Interviewer: The target is chicken S100-A11, a calcium-binding protein, and the site is a mostly helical patch of its surface. The binder is a nanobody.

Target sequence: MSKVSPTETERCIESLLAVFQRYAGREGDNLKLSKKEFRTFMNTELASFTKNQKDPAVVDRMMKRLDINSDGQLDFQEFLNLIGGIAVACHDALLVQPPHP

Starting nanobody: DVQLVESGGGLVQPGGSLRLSCAASGFTVEDNNMGWFRQAPGKEREFIGAIFRPFGFLYYADSEQGRFTISRDNSKNTLYLQMNSLRPEDTAVYYCAKLPTPRNSRGRRGYADYWGQGTLVTVSS

Predicted complex (target, then binder):
Amino acid sequence: MSKVSPTETERCIESLLAVFQRYAGREGDNLKLSKKEFRTFMNTELASFTKNQKDPAVVDRMMKRLDINSDGQLDFQEFLNLIGGIAVACHDALLVQPPHP
Amino acid sequence: DVQLVESGGGLVQPGGSLRLSCAASGFTVEDNNMGWFRQAPGKEREFIGAIFRPFGFLYYADSEQGRFTISRDNSKNTLYLQMNSLRPEDTAVYYCAKLPTPRNSRGRRGYADYWGQGTLVTVSS
């Protein structure tokens, strides 16, 4: 764990951990995101994505789907499941663009 | 057999609203990427928006300008397009589509695995 090499991918992993820790440390348990912390993350770090969902309950719906143990908080693995889902959607979205001149 | 059947098109006044439906059979809407497209007379087919697996994340083209909302009802295997604040330039045949994943598309953009027959929306005074 402490020996992550400095490849681009390894830096991306470190950045995801750093973002999680920045938001998870605001309300007590710094190993998990509360619902309030998760909402702040979604509206700050993923603001455009969140707005484009056009769903005022999107944060609540995502929280419920990701919070497998129903404790009202997200651990880092559940957070990564969200990030992975977004990345897959972004990748799939490349296919819906019409051909450009 | 995969089938997509759009309905809900019709004549509507500018500023009005219309809800399109797309009933799917032969596959599960929830497990697939689904999209809405339209084609105005004399124009190329235009992407409107899509809903993506696994989480049902939404993506909308800028051209709809926040006026359209995609949703689905998994119990009815049906995709919806709610269109508000309609304008004459929204006049088109609207198509529902089952979209490929990058695994089976080989990078072809604007491609769909299956299209519906379309439903006509006319926005006119």

How do they meet?

Designer: The binder's CDR2 loop lies between target stretches Phe49 to Leu66 and Asn81 to Gln97, while CDR3 sits around target Leu95. Numbering is sequential along each chain, with no antibody scheme. All structures and outcomes here are computed, and none is confirmed by experiment. Each candidate is compared with the baseline, the best design so far.

Interviewer: How do you rate binder mutations Pro54 to Trp, Tyr59 to Ile and Pro100 to Ile for affinity: positive, negative or null?

Designer: Null, by prediction, so the baseline stays. In CDR2, Trp54 keeps the backbone hydrogen bond to target Arg65, but Ile59 gives up tyrosine's contact with target Val96 and its hydrogen bond to Gln97. In CDR3, Ile100 settles against target Leu95, which may offset that loss.

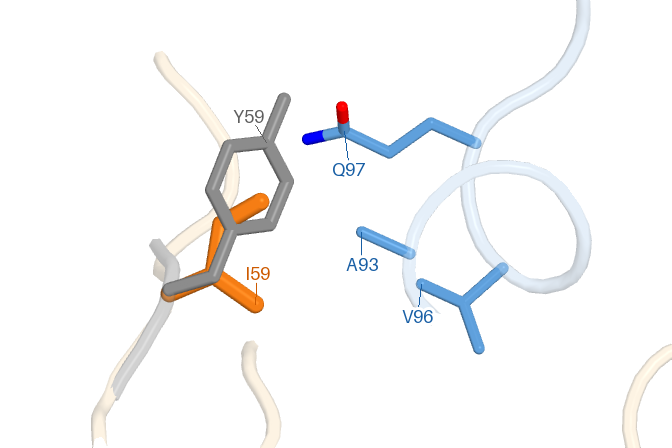
Binder Tyr59 to Ile near target Ala93, Val96 and Gln97, with the old side chain gray, the new one orange and target residues blue. Only one of the repeated predictions is pictured each time, with dashes for its possible hydrogen bonds; the discussion ignores those that don't recur across predictions.

Interviewer: What do Leu99 to Trp, Pro102 to Arg and Arg109 to Thr do to binding strength?

Designer: Predicted binding strength decreases. The original CDR3 residues cover target His91, Asp92, Leu95 and Val96. Larger side chains at 99 and 102 might crowd that surface, but the candidate cannot be placed reliably, so the cause is uncertain.

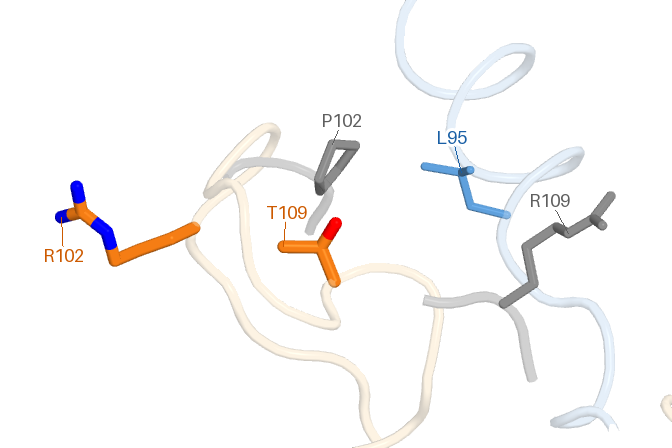
Binder Arg109 to Thr and Pro102 to Arg near target Leu95, with the old binder laid onto the new pose.

Interviewer: With Asn33 to Tyr, Gly56 to Leu and Phe57 to Leu, does it bind more tightly?

Designer: No, predicted binding is far weaker, with no dependable pose. In the baseline, CDR1's Asn33 hydrogen-bonds to target Asp92, Gly56 skims target Gln53, and Phe57 nestles among target Phe49, Met62, Gly85, Ile86 and Ala89. Leucine may fill that hydrophobic hollow less well than a ring, though any of these mutations could be responsible.

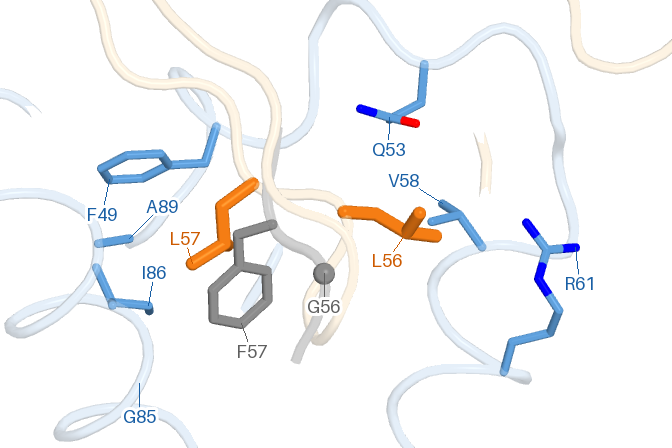
Binder Phe57 to Leu and Gly56 to Leu, with target residues including Phe49, Gln53, Ile86 and Ala89.

Interviewer: Would Ser105 to His be preferred over the baseline?

Designer: No, neither is predicted to bind better, so serine stays. Both side chains rest against target Leu95 from CDR3, suggesting room for either. Elsewhere, framework Phe47 gains contacts while binder Asn33 loses its hydrogen bond to target Asp92.

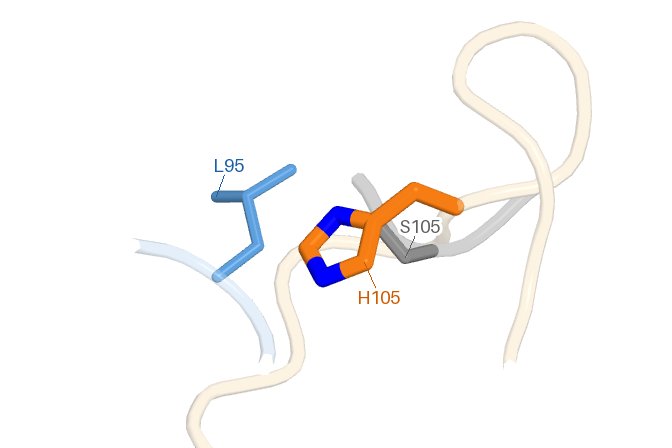
Binder Ser105 to His beside target Leu95, with the old binder laid onto the new pose.

Interviewer: Evaluate Leu58 to Ser, Tyr59 to Val and Pro102 to Ser: better, worse or equivalent?

Designer: Equivalent in the prediction, so none is kept. Ser102 hydrogen-bonds to target His91 and Asp92 but lacks proline's contact with Leu95. In CDR2, Ser58 retains only the backbone bond to target Gln53, and Val59 loses hold of target Val96 and Gln97. Gains and losses may cancel.

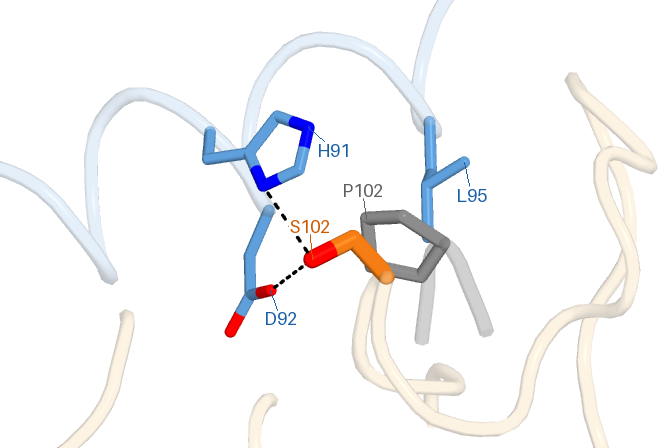
Binder Pro102 to Ser beside target His91, Asp92 and Leu95.

Interviewer: And Pro102 to Thr alone: positive, negative or null?

Designer: Positive for predicted affinity, and it becomes the baseline. Unlike proline, threonine offers a hydroxyl and a backbone NH. Its side chain hydrogen-bonds to target His91 and Asp92, and its backbone also bonds to Asp92. It keeps the contact with target Leu95 that serine lacks, plausibly through its extra methyl group.

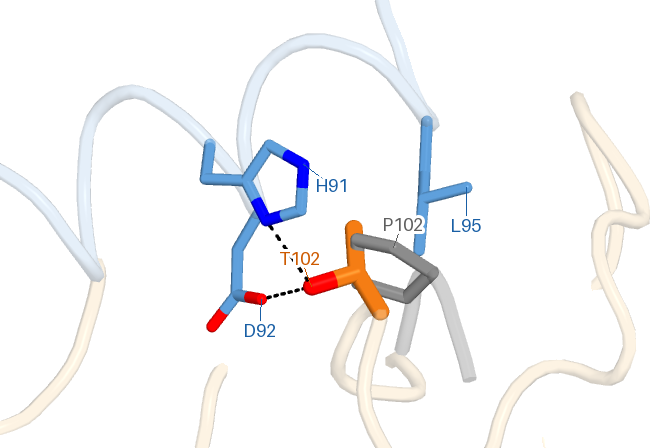
Binder Pro102 to Thr beside target His91, Asp92 and Leu95.

Interviewer: How do Pro54 to Ala, Leu58 to Arg and Gly110 to Arg affect binding strength?

Designer: Modelled binding strength is about the same, and the baseline holds. Arg58 adds a salt bridge to target Asp55. However, Ala54 loses the backbone hydrogen bond to target Arg65, and Arg110 in CDR3 loses glycine's backbone bond to target Leu95, perhaps cancelling the benefit.

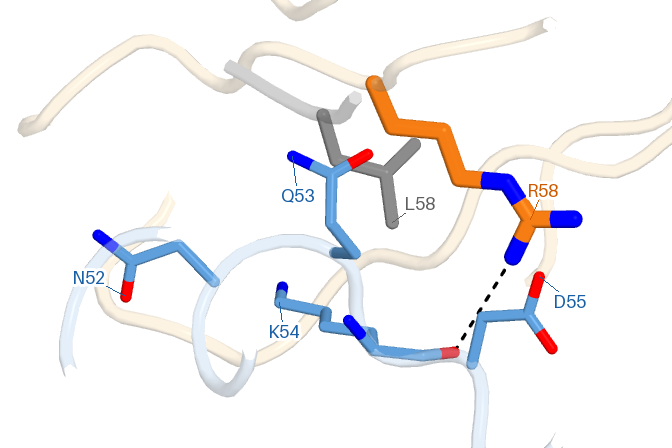
Binder Leu58 to Arg near target Asn52, Gln53, Lys54 and Asp55.

Interviewer: Does the Asn33 to Lys candidate bind more tightly?

Designer: No, computed binding is far weaker. Asparagine hydrogen-bonds to target Asp92, and although lysine looks like a natural partner for that acid, no trustworthy pose emerges. The Ser105 to His candidate loses the same bond without an overall penalty, so I suspect lysine's length or charge fits poorly here.

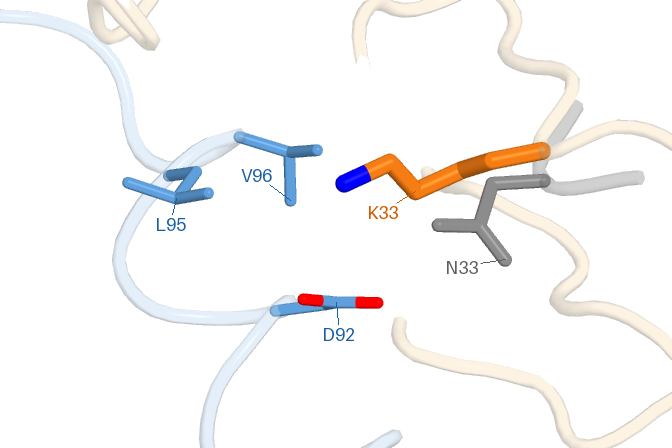
Binder Asn33 to Lys near target Asp92, Leu95 and Val96.

Interviewer: Would you prefer Leu58 to Arg, Ser105 to Val and Gly110 to Arg over the baseline?

Designer: Yes, this candidate is predicted to bind better, and all three carry forward. Arg58 keeps the backbone bond to target Gln53 and pairs with Asp55, despite the target's positive Arg61 nearby. Val105 offers target Leu95 a more hydrophobic neighbour than serine. Arg110 trades glycine's backbone bond for packing against that leucine and a hydrogen bond to target Gln97's backbone. The earlier candidate with both arginines only ties, so adding Val105 or retaining Pro54 may matter.

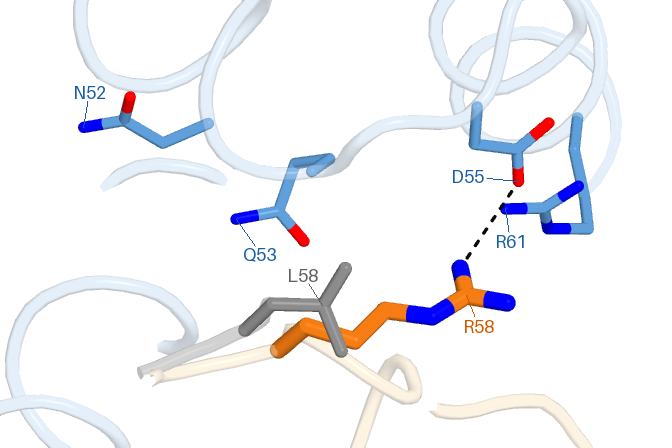
Binder Leu58 to Arg near target Asn52, Gln53, Asp55 and Arg61.

Interviewer: Take Phe52 to Lys, Pro54 to Asn and Tyr59 to Thr. Better binder, worse or equivalent?

Designer: Far worse, as predicted. In the baseline, Phe52 lies over target Ala89, Asp92 and Ala93, Pro54 meets target Arg65 and Gly85, and Tyr59 covers target Ala93, Val96 and Gln97. Replacing both rings with charged or polar groups probably strips away nonpolar packing, but the new arrangement is too uncertain to read.

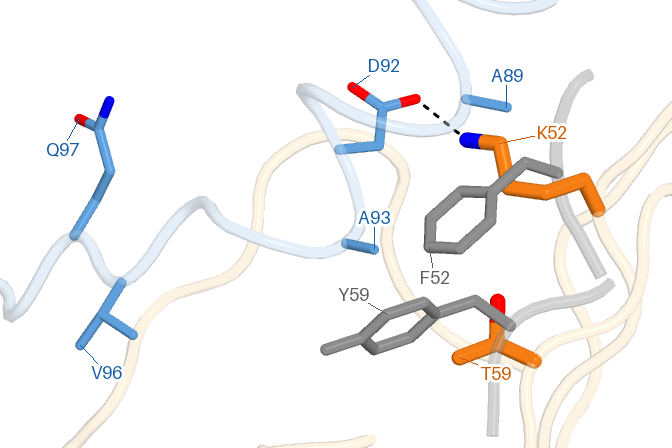
Binder Phe52 to Lys and Tyr59 to Thr near target Ala89, Asp92, Ala93, Val96 and Gln97.

Interviewer: How do you rate Arg108 to Pro for affinity?

Designer: Most likely null, by prediction, so the baseline is unchanged. Neither residue makes lasting contact with the target from this CDR3 position, which may explain the tolerance.

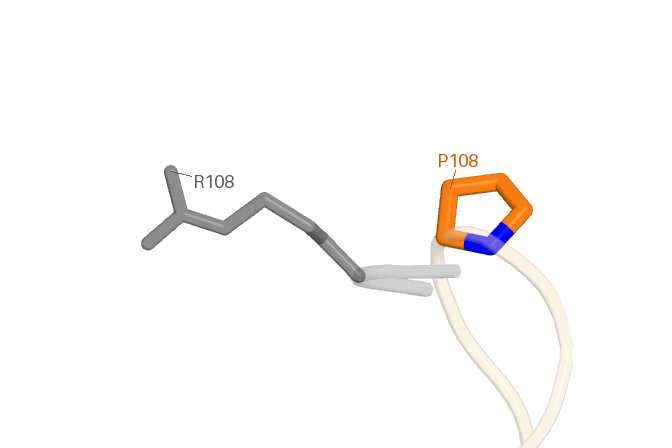
Binder Arg108 to Pro, with no target residue close enough to draw.

Interviewer: What is the impact of Pro54 to Gln, Gly56 to Tyr and Thr101 to Trp?

Designer: Predicted binding strength falls sharply. Tyr56 gains packing and a hydrogen bond with target Arg65, while Gln54 loses the backbone bond to it and lies against target Gly85 and Val88. Trp101 gives up threonine's contact with target Asp92, and neighbouring Thr102 loses its bond to target His91. Added bulk may unsettle both loops, though the contacts don't clearly explain so large a drop.

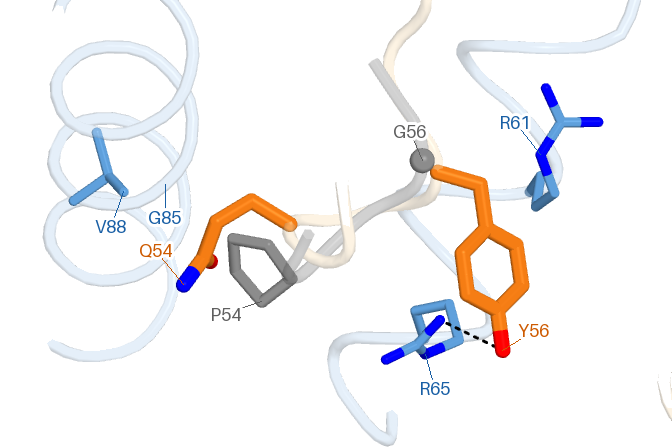
Binder Pro54 to Gln and Gly56 to Tyr near target Arg61, Arg65, Gly85 and Val88.

Interviewer: Is binding tighter with Phe52 to Leu, Arg58 to Leu and Thr102 to Pro?

Designer: No, it is expected to be far weaker, and the binder's placement is unresolved. Two mutations restore starting residues that cannot form the salt bridge to target Asp55 or threonine's bonds to target His91 and Asp92. The other removes the ring lying over target Ala89 and Ala93. Each could contribute.

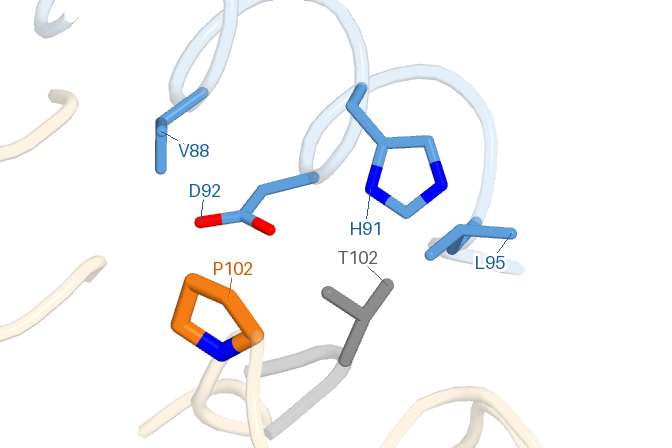
Binder Thr102 to Pro near target Val88, His91, Asp92 and Leu95.

Interviewer: Would Pro54 to Ala, Leu99 to Ile and Arg108 to Pro be preferred for engaging the target?

Designer: Yes, predicted binding is slightly better, making this the baseline. Ile99 sits against target Val96, which leucine only grazes in the preceding baseline, and binder Tyr111 joins it. Ala54 keeps contact with target Gly85 but loses the bond to Arg65, and Pro108 stays clear of the target. Closer hydrophobic packing around Val96 is a plausible cause, though no candidate isolates it.

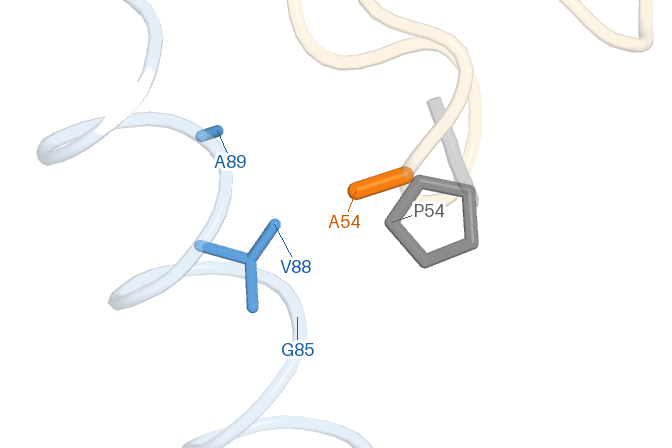
Binder Pro54 to Ala near target Gly85, Val88 and Ala89.

Interviewer: Evaluate Val29 to Ile, Phe52 to Ser and Ala54 to Pro: better, worse or equivalent?

Designer: A worse binder in the prediction, so none is kept. Position 29 in CDR1 has no stable target contact either way, and Pro54 regains its bond to target Arg65. Ser52 only brushes target Ala89, where phenylalanine also covers Asp92 and Ala93, and binder Tyr59 loses its contact with target Val96 and its bond to Gln97. The missing ring is the likeliest explanation.

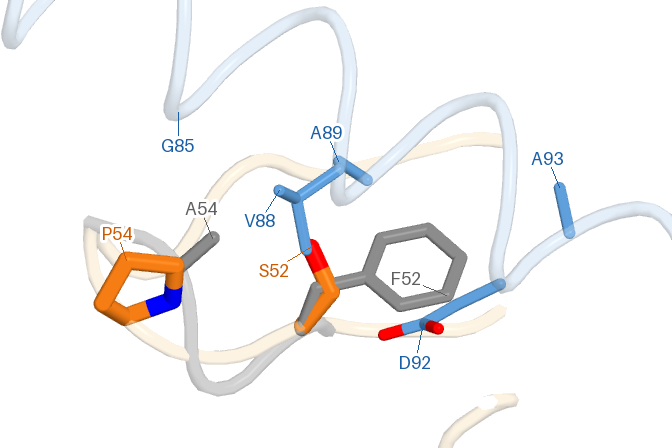
Binder Phe52 to Ser and Ala54 to Pro near target Gly85, Val88, Ala89, Asp92 and Ala93.

Interviewer: Which design comes out best overall?

Designer: The one carrying Pro54 to Ala, Leu58 to Arg, Leu99 to Ile, Pro102 to Thr, Ser105 to Val, Arg108 to Pro and Gly110 to Arg. It is predicted to bind far better than the start, with moderate confidence in its interface.

Final sequence: DVQLVESGGGLVQPGGSLRLSCAASGFTVEDNNMGWFRQAPGKEREFIGAIFRAFGFRYYADSEQGRFTISRDNSKNTLYLQMNSLRPEDTAVYYCAKIPTTRNVRGPRRYADYWGQGTLVTVSS

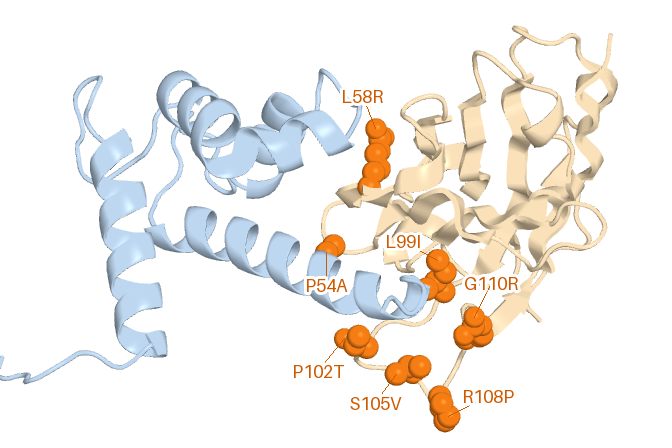
The final complex, with the target pale blue, the binder pale orange and side chains that differ from the start as orange spheres.

Interviewer: So what does this target want from a binder?

Designer: The predictions favor an aromatic CDR2, with Phe52, Phe55, Phe57 and Tyr59 spread over largely nonpolar helical surface. They also favor compact polar residues near target Asp92: Asn33, and Thr102, the only mutation that helps when tested alone. As parts of combinations, they favor Arg58 opposite target Asp55, Val105 against target Leu95 and, more tentatively, Ile99 against target Val96. Binder positions 54 and 108 appear more forgiving.

They disfavor lysine at binder position 33. Every candidate that replaces Phe52 or Phe57, enlarges Gly56, or puts tryptophan at 99 or 101 also fares worse, although always alongside other mutations. Overall, they favor keeping the rings and adding hydrogen bonds or snug packing without much extra bulk near target Asp92.